# Fitting a minibinder to a DUF5348 domain

How can a small protein hold on to a surface crowded with charges? This site, on a DUF5348 domain-containing protein from Fusobacteriaceae, offered a helix with a modest hydrophobic patch among glutamates, beside strands and loops mixing arginines with tyrosines. Burying such polar groups costs them their water, so a binder has to offer something in return.

The target sequence: MLDKKYIGFLKELKSLKSSASNLLKSDSGEEFENIKCHEIIGYLKVEIENALHEMELLSKTTLEGKLVLNSQGRFNLDTAQELYFTCGSPIELLIDGEWYRGRVESDGDDYYFYNYESENQTLEEGMKARIRVDRG

The starting binder, 89 residues long: MSRLLREMVELVRRMSSYDQRILLLMVMRYDRYGGESEREFIAQAAEYMSEEGVELVREIFRRQREEGVIGSYRYARELVEEIRELLRR

Predicted complex (target, then binder):
């Protein structure tokens, strides 16, 4: 699903992350400019890690289903009944004809969809959902 | 602002500006992408932040667990906004 050009860019980001990691292993010393560049590279490496995390997730295939409650009060997909969601579990929901990325969270009483791009909402049986799976 | 969020912000205020910026980027990752456990988050913070900064992060997670928030930053979006405000000053 993800185009080869983006997968190729993933490889470049990983290489740059390694370069940043190697540089950050040594002390910057006491020169002002070296201290500031060391800090900038630290910020940059965290941003690269963030980008890699997201792009690697998006490079995976999806397993789509509907949310159902199991006997223990936890949600799972009807297409993957042996796997149930816990707090922090990534999930994508179809809301008003559009897919949204988010995760499962709990407020202590109910499980809800923590929406990364829009408003959160309570999880309910019958919602169309999907997870990212390793298939290649 | 909730009491938990206020307490978390006070802990962040005690960090260096460098540690605050690292934390901002890490919480933004969690807010937008999710998926990290508390243990993984702390291990990654230790790669960048001072020992004092990491201990303050541990305390933030401790405060969240006391309020029943386990394995996540429930207020990640709000915390990002507060850290941005701190760094603007």
């Amino acid at each position: 699903m993800l185009d080869k050009k983006y997968i190729g860019f993933l490889k470049e980001l990983k290489s740059l992350k390694s370069s940043a990691s190697n540089l950050l292993k040594s002390d910057s010393g006491e020169e002002f400019e070296n201290i500031k560049c060391h800090e900038i590279i630290g910020y940059l490496k965290v941003e690269i890690e963030n980008a890699l995390h997201e792009m690697e997730l998006l490079s995976k295939t999806t397993l789509e289903g509907k949310l159902v409650l199991n006997s223990q009060g936890r949600f799972n997909l009807d297409t993957a009944q042996e796997l149930y969601f816990t707090c922090g579990s990534p999930i994508e929901l179809l809301i008003d004809g559009e897919w949204y990325r988010g995760r499962v969270e709990s407020d202590g009483d109910d499980y809800y969809f923590y929406n990364y791009e829009s408003e959160n909402q309570t999880l309910e049986e019958g919602m169309k959902a999907r997870i990212r799976v390793d298939r290649g | 602002m909730s009491r938990l969020l206020r307490e978390m912000v006070e802990l962040v205020r005690r960090m260096s500006s460098y540690d605050q910026r690292i934390l901002l980027l890490m919480v933004m990752r969690y807010d937008r992408y999710g998926g990290e456990s508390e243990r993984e988050f702390i291990a990654q913070a230790a790669e960048y932040m001072s020992e004092e900064g990491v201990e303050l992060v541990r305390e933030i997670f401790r405060r969240q667990r006391e309020e029943g928030v386990i394995g996540s930053y429930r207020y990640a979006r709000e915390l990002v906004e507060e850290i941005r405000e701190l760094l603007r000053r």

Every structure and binding outcome here was predicted by computation, and none was measured.

At the start, the binder's second helix lay across target Y43, V46 and N50. Its third helix met target K45 and E49, while a later loop and its fifth helix reached toward target R103 and Y114. Each variant made swaps in the best binder so far, which we will call the baseline.

## 1. R32→E/Q44→R

Binder R32 only grazed target R101 and Y116, and binder Q44 had no steady partner. Carrying both swaps, the binder was greatly improved in predicted binding and became the baseline.

E32 rested against target Y116, while R44 formed a salt bridge with target E49 and a hydrogen bond to N50. Binder R29 gave up those same bonds and found target H53. The new arginine plausibly suited this acidic helix, though neither swap was tested alone.

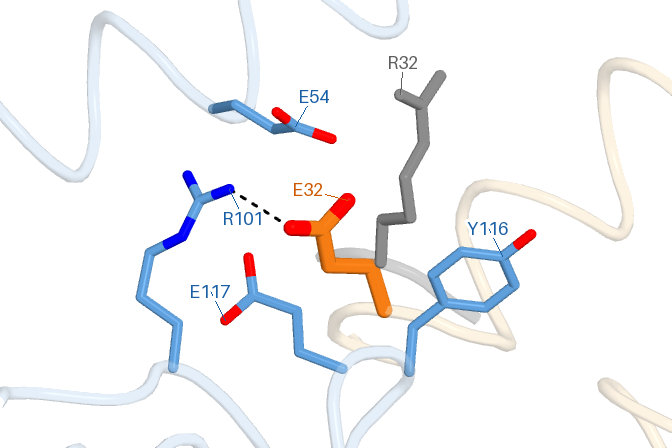
R32→E near target E54, R101 and Y116, with the old side chain gray, the new one orange and target residues blue. The close-ups each come from a single predicted structure, whose polar contacts are dashed; the text counts only contacts that most of the models share.

## 2. I22→A/E47→M

Binder I22 covered target Y43 and V46, and binder E47 paired with target K45 while sitting near the like charge of E49. With these swaps, predicted affinity fell sharply.

No reliable bound arrangement emerged. Lost hydrophobic bulk, a lost salt bridge or both could have been responsible.

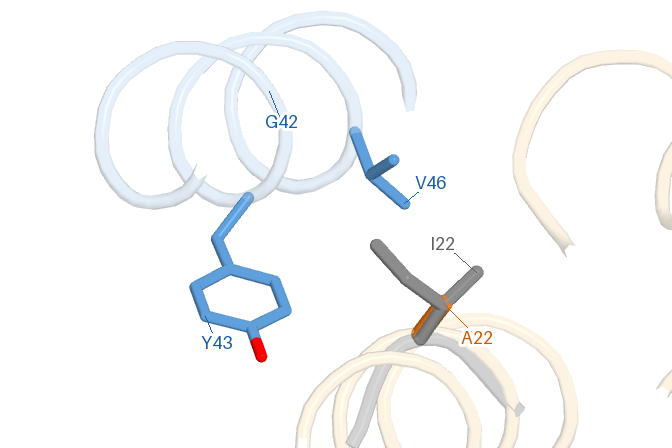
I22→A beside target G42, Y43 and V46.

## 3. I22→T/L25→A

Binder I22 and L25, a helical turn apart, shared target Y43 and V46, and L25 also reached target E47. The prediction was a large regression from the baseline.

The binder could not be placed with confidence. Two smaller side chains, one of them polar, probably left the hydrophobic patch poorly covered.

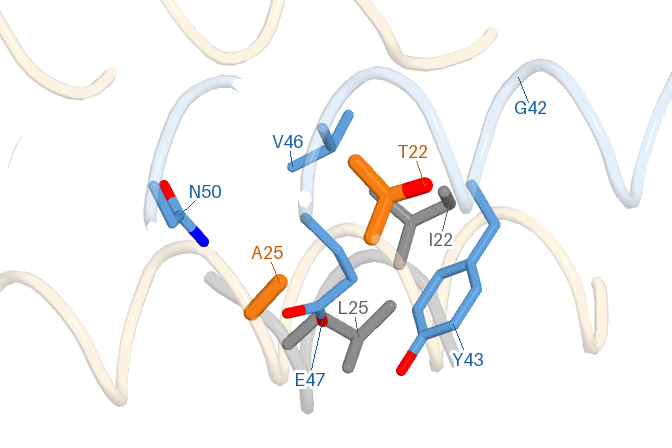
I22→T/L25→A facing target Y43, V46, E47 and N50.

## 4. I70→L

Binder I70, in a loop, brushed target C87 and E105. Carrying leucine, the binder was essentially unchanged in predicted binding, and the baseline stood.

L70 still skimmed target C87, suggesting that branching mattered little at so light a contact.

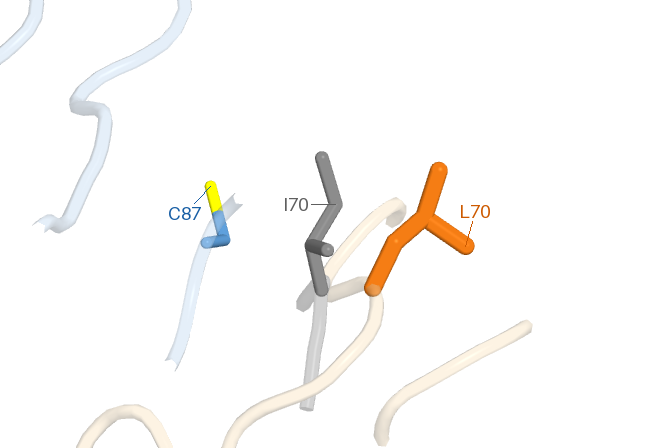
I70→L next to target C87.

## 5. Y18→F

Binder Y18, on the second helix, leaned against target E39 and Y43. With phenylalanine, computed affinity stayed about where it was, and the swap was not kept.

F18 held the same contacts, so the hydroxyl appeared dispensable. Gains elsewhere, including a hydrogen bond from binder S72 to target E105, brought no evident benefit.

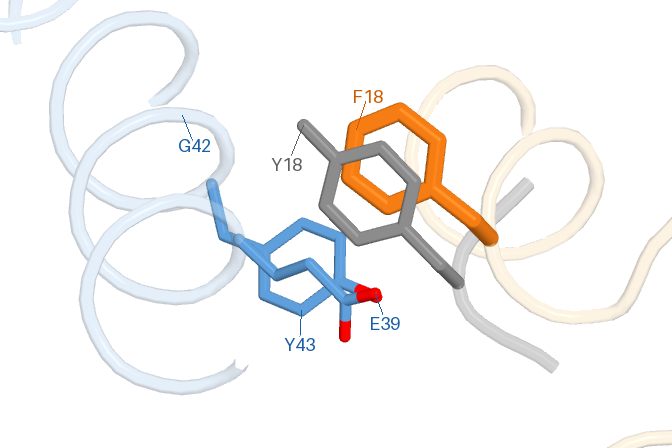
Y18→F beside target E39, G42 and Y43.

## 6. L25→V

Binder L25 nestled among target Y43, V46 and E47, with a backbone hydrogen bond to target N50. This single swap produced a large predicted regression.

The complex no longer had a dependable geometry. Valine is hydrophobic too, but it is shorter and branches close to the backbone, so it probably lacked leucine's reach and suited the helix less well.

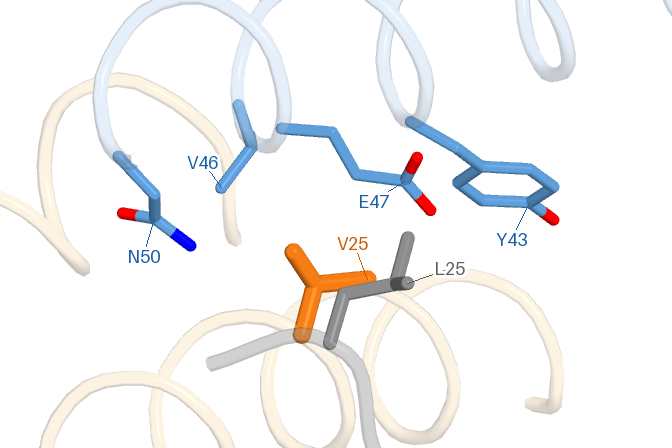
L25→V among target Y43, V46, E47 and N50.

## 7. D31→V

Binder D31 made a hydrogen bond to target Y114. Carrying valine, the binder was modelled to bind about as well as before, and the aspartate stayed.

V31 lost that bond and merely grazed target Y116. An exposed hydrogen bond competes with water, which may explain why this one seemed worth so little.

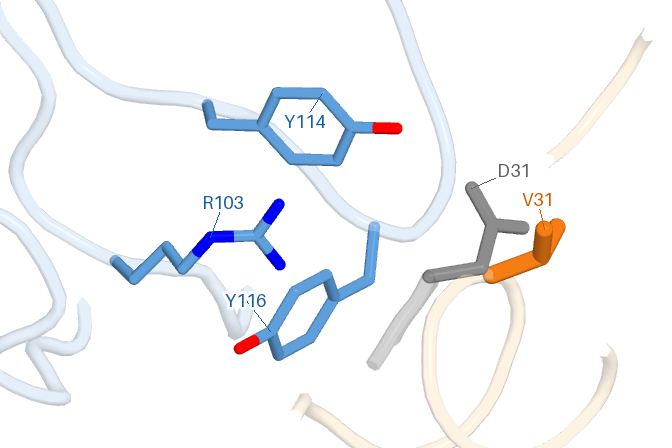
D31→V near target R103, Y114 and Y116.

## 8. Y33→D/G34→Q/R77→T

Binder Y33 lay against target E54 and R101, and binder G34 lightly touched target H53 and R103. Binder R77 hydrogen-bonded to target Y114 and the backbone of N115. With all three swaps, expected affinity dropped steeply.

No trustworthy complex was found. An aspartate near target E54, a less flexible loop and the loss of arginine's reach were all possible causes.

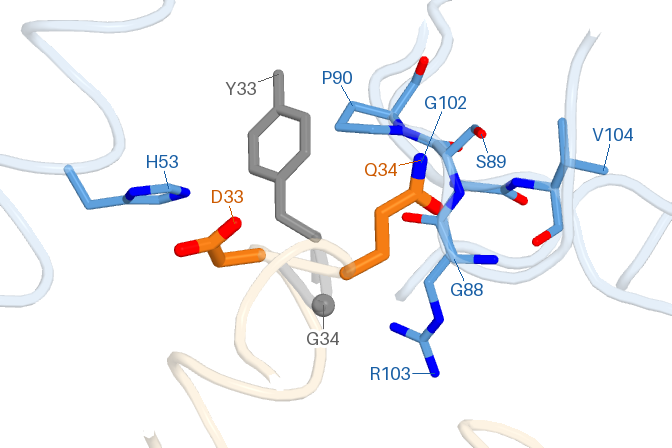
Y33→D/G34→Q laid onto the earlier design's pose, near target H53, G88, P90 and R103.

## 9. D31→L/R44→I/R77→S

Binder D31 and R77 both bonded to target Y114, while binder R44 engaged target E49 and N50. The computed result was a major step back from the baseline.

The binder's placement became uncertain. Since position 31 had tolerated valine, the lost arginines were the likelier culprits, although the larger leucine could not be cleared.

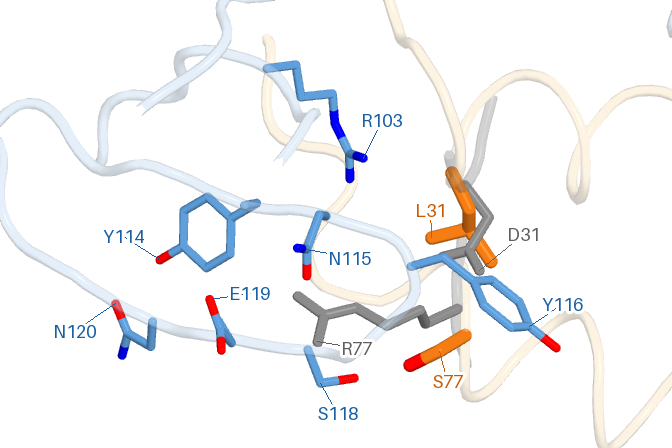
D31→L/R77→S near target R103, Y114, N115 and Y116.

## 10. Y18→F/D31→E

Binder Y18 contacted target E39 and Y43, and binder D31 held its bond to target Y114. Carrying this pair, the binder was impaired in predicted binding.

F18 kept its partners, while E31 exchanged target Y114 for a backbone hydrogen bond with R103. Phenylalanine alone had been neutral, which pointed toward the glutamate. Valine had shed the same bond harmlessly, so the trouble may have been a charge carried farther out.

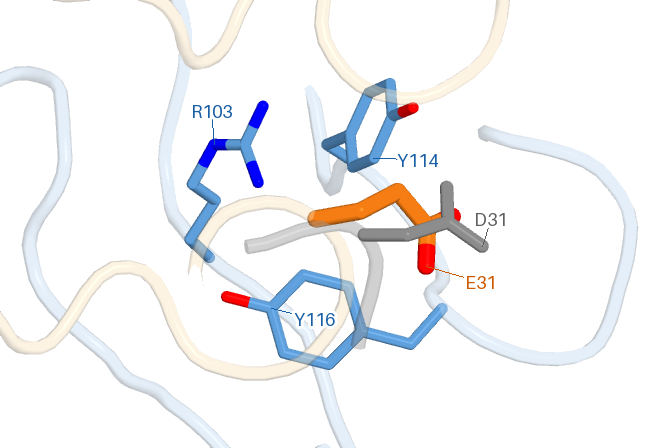
D31→E near target R103, Y114 and Y116.

## 11. R74→L

Binder R74, in a loop, made only glancing contact with target S106 and D107. With leucine, modelled affinity held roughly steady, and the baseline was retained.

L74 just reached target Y112. Apparently neither side chain was engaged enough to matter much.

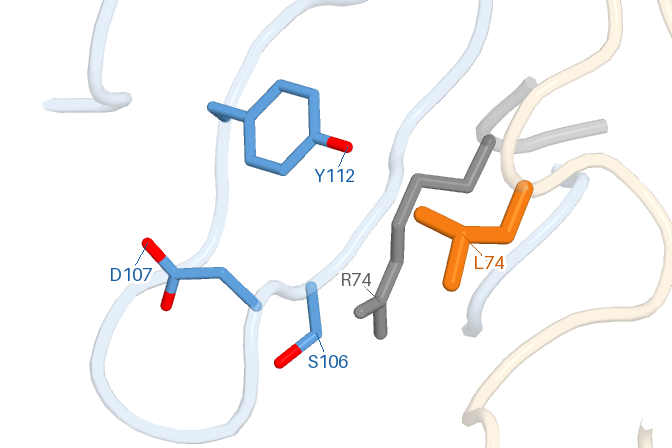
R74→L near target S106, D107 and Y112.

## 12. Y18→L/L25→M/Y30→N

Binder Y18 and L25 both pressed on target Y43, and binder Y30 made a backbone hydrogen bond to target R103. This variant was predicted to fall far behind the baseline.

It gave no convincing bound structure. Removing two rings and putting flexible methionine at position 25 may have loosened the second helix's fit, but the effects could not be separated.

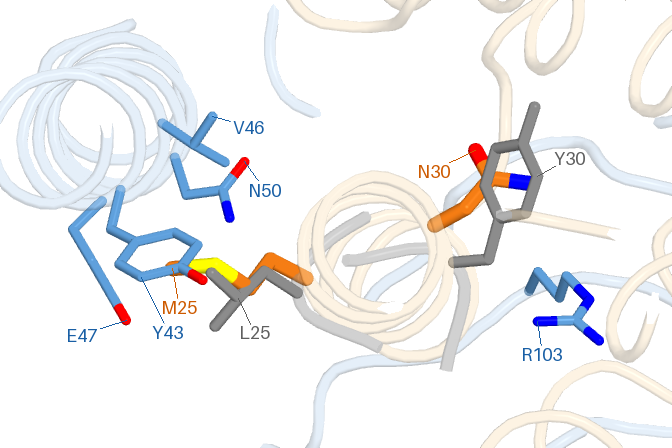
L25→M/Y30→N with target Y43, V46, N50 and R103.

## 13. R13→E/E32→R/I70→L

Binder R13, on the first helix, had no lasting target contact. Binder E32 rested on target Y116, and binder I70 brushed target C87 and E105. Carrying these swaps, the binder was improved in predicted binding and became the new baseline.

The restored R32 kept target Y116 and added a salt bridge to E54. E13 remained out of contact, and L70 still grazed target C87. The bridge was a plausible contributor, though an indirect effect of E13 was also possible. In hindsight, the first variant's gain probably owed more to R44 than to E32.

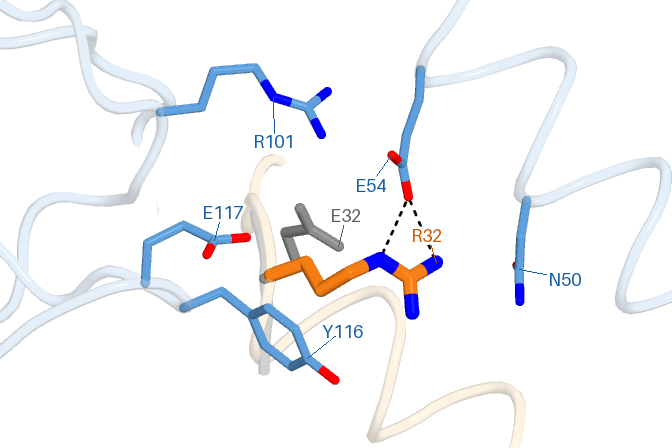
E32→R near target E54, R101 and Y116.

## 14. Y18→I/I22→A/Y33→F

Binder Y18 and I22 shared target Y43. Binder Y33 now lay against target L57, P90 and R101 and hydrogen-bonded to E92. With these swaps, predicted affinity fell a long way.

The new contacts could not be established. Every variant that shrank I22 had fared badly, hinting that its bulk mattered, although it was never changed alone.

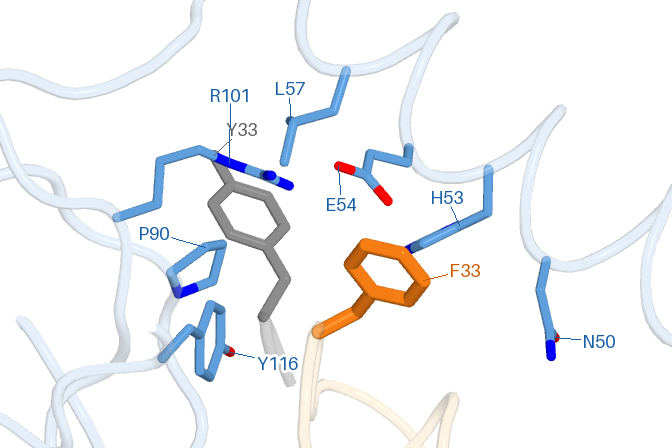
Y33→F among target E54, L57, P90 and R101.

## 15. Y33→V/Y73→T/A76→R

Binder Y33 again began against target L57, P90 and R101, while binder Y73 and A76 scarcely met target R103. The prediction was a severe regression.

V33 sat against target H53 and E54, T73 bonded to target E105 and touched Y114, and R76 found no steady partner. Binder G35 lost its backbone hydrogen bond with target G88. Removing the ring at 33 may have unsettled that loop, or R76 may have been repelled by target R103.

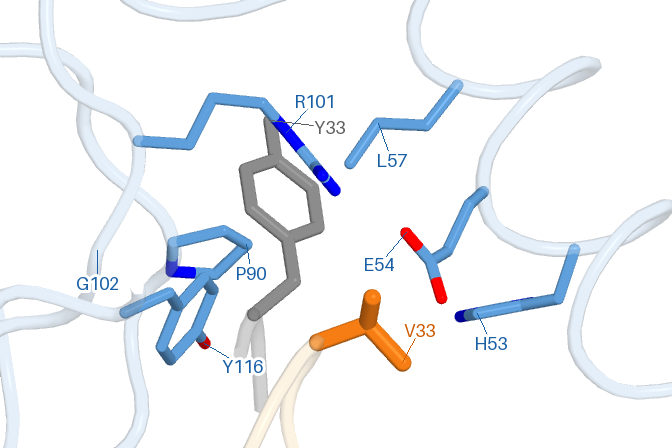
Y33→V among target H53, E54, L57, P90 and R101.

## 16. Y48→N

Binder Y48, on the third helix, spread over target G42, K45, V46 and E49, hydrogen-bonding to the last. Carrying asparagine, the binder was improved in computed binding, and the swap was kept.

N48 hydrogen-bonded to both target K45 and E49 while still touching V46. An amide can accept and donate hydrogen bonds, which probably suited these opposite charges. Elsewhere, binder R29 gained a salt bridge to target E54, and binder E47 lost its bridge to target K45.

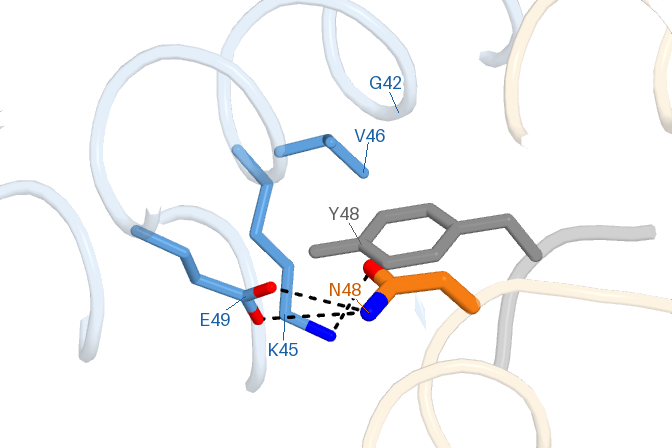
Y48→N beside target G42, K45, V46 and E49.

## The final design and what the target favored

Variant 16 was the best overall. It carried R13→E/Q44→R/Y48→N/I70→L and was predicted to bind far better than the start.

Its sequence: MSRLLREMVELVERMSSYDQRILLLMVMRYDRYGGESEREFIARAAENMSEEGVELVREIFRRQREEGVLGSYRYARELVEEIRELLRR

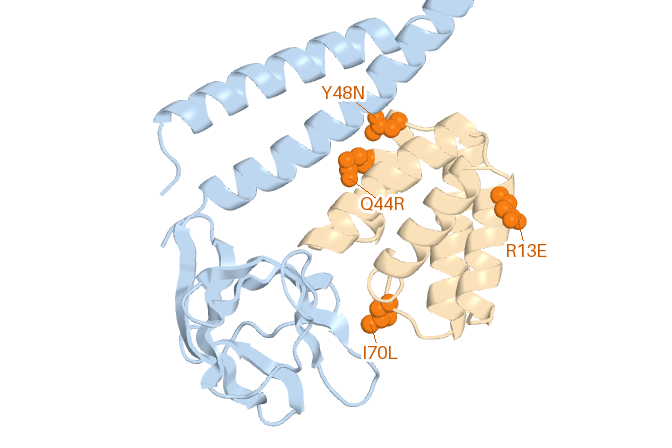
The final complex, with the target pale blue, the binder pale orange and side chains that differ from the start as orange spheres.

So what did this target want? The predictions favored a full hydrophobic ridge against target Y43 and V46. The evidence was clearest for leucine at binder position 25, with isoleucine at 22 likely helping and either tyrosine or phenylalanine serving at 18.

Around that ridge, they favored matched polar partners: binder R44 for target E49 and N50, binder N48 for target K45 and E49, and a binder arginine, finally R29, for target E54. Toward the strands, the best design kept binder Y33 against target R101, binder Y30 and D31 at target R103, and binder G35 bonded to target G88.

Binder positions 70 and 74 tolerated leucine, and 31 tolerated valine. The predictions argued against shortening L25 and, less directly, against shrinking I22, putting glutamate at 31, or replacing Y33, R44 or R77, whose losses were only ever seen alongside other swaps.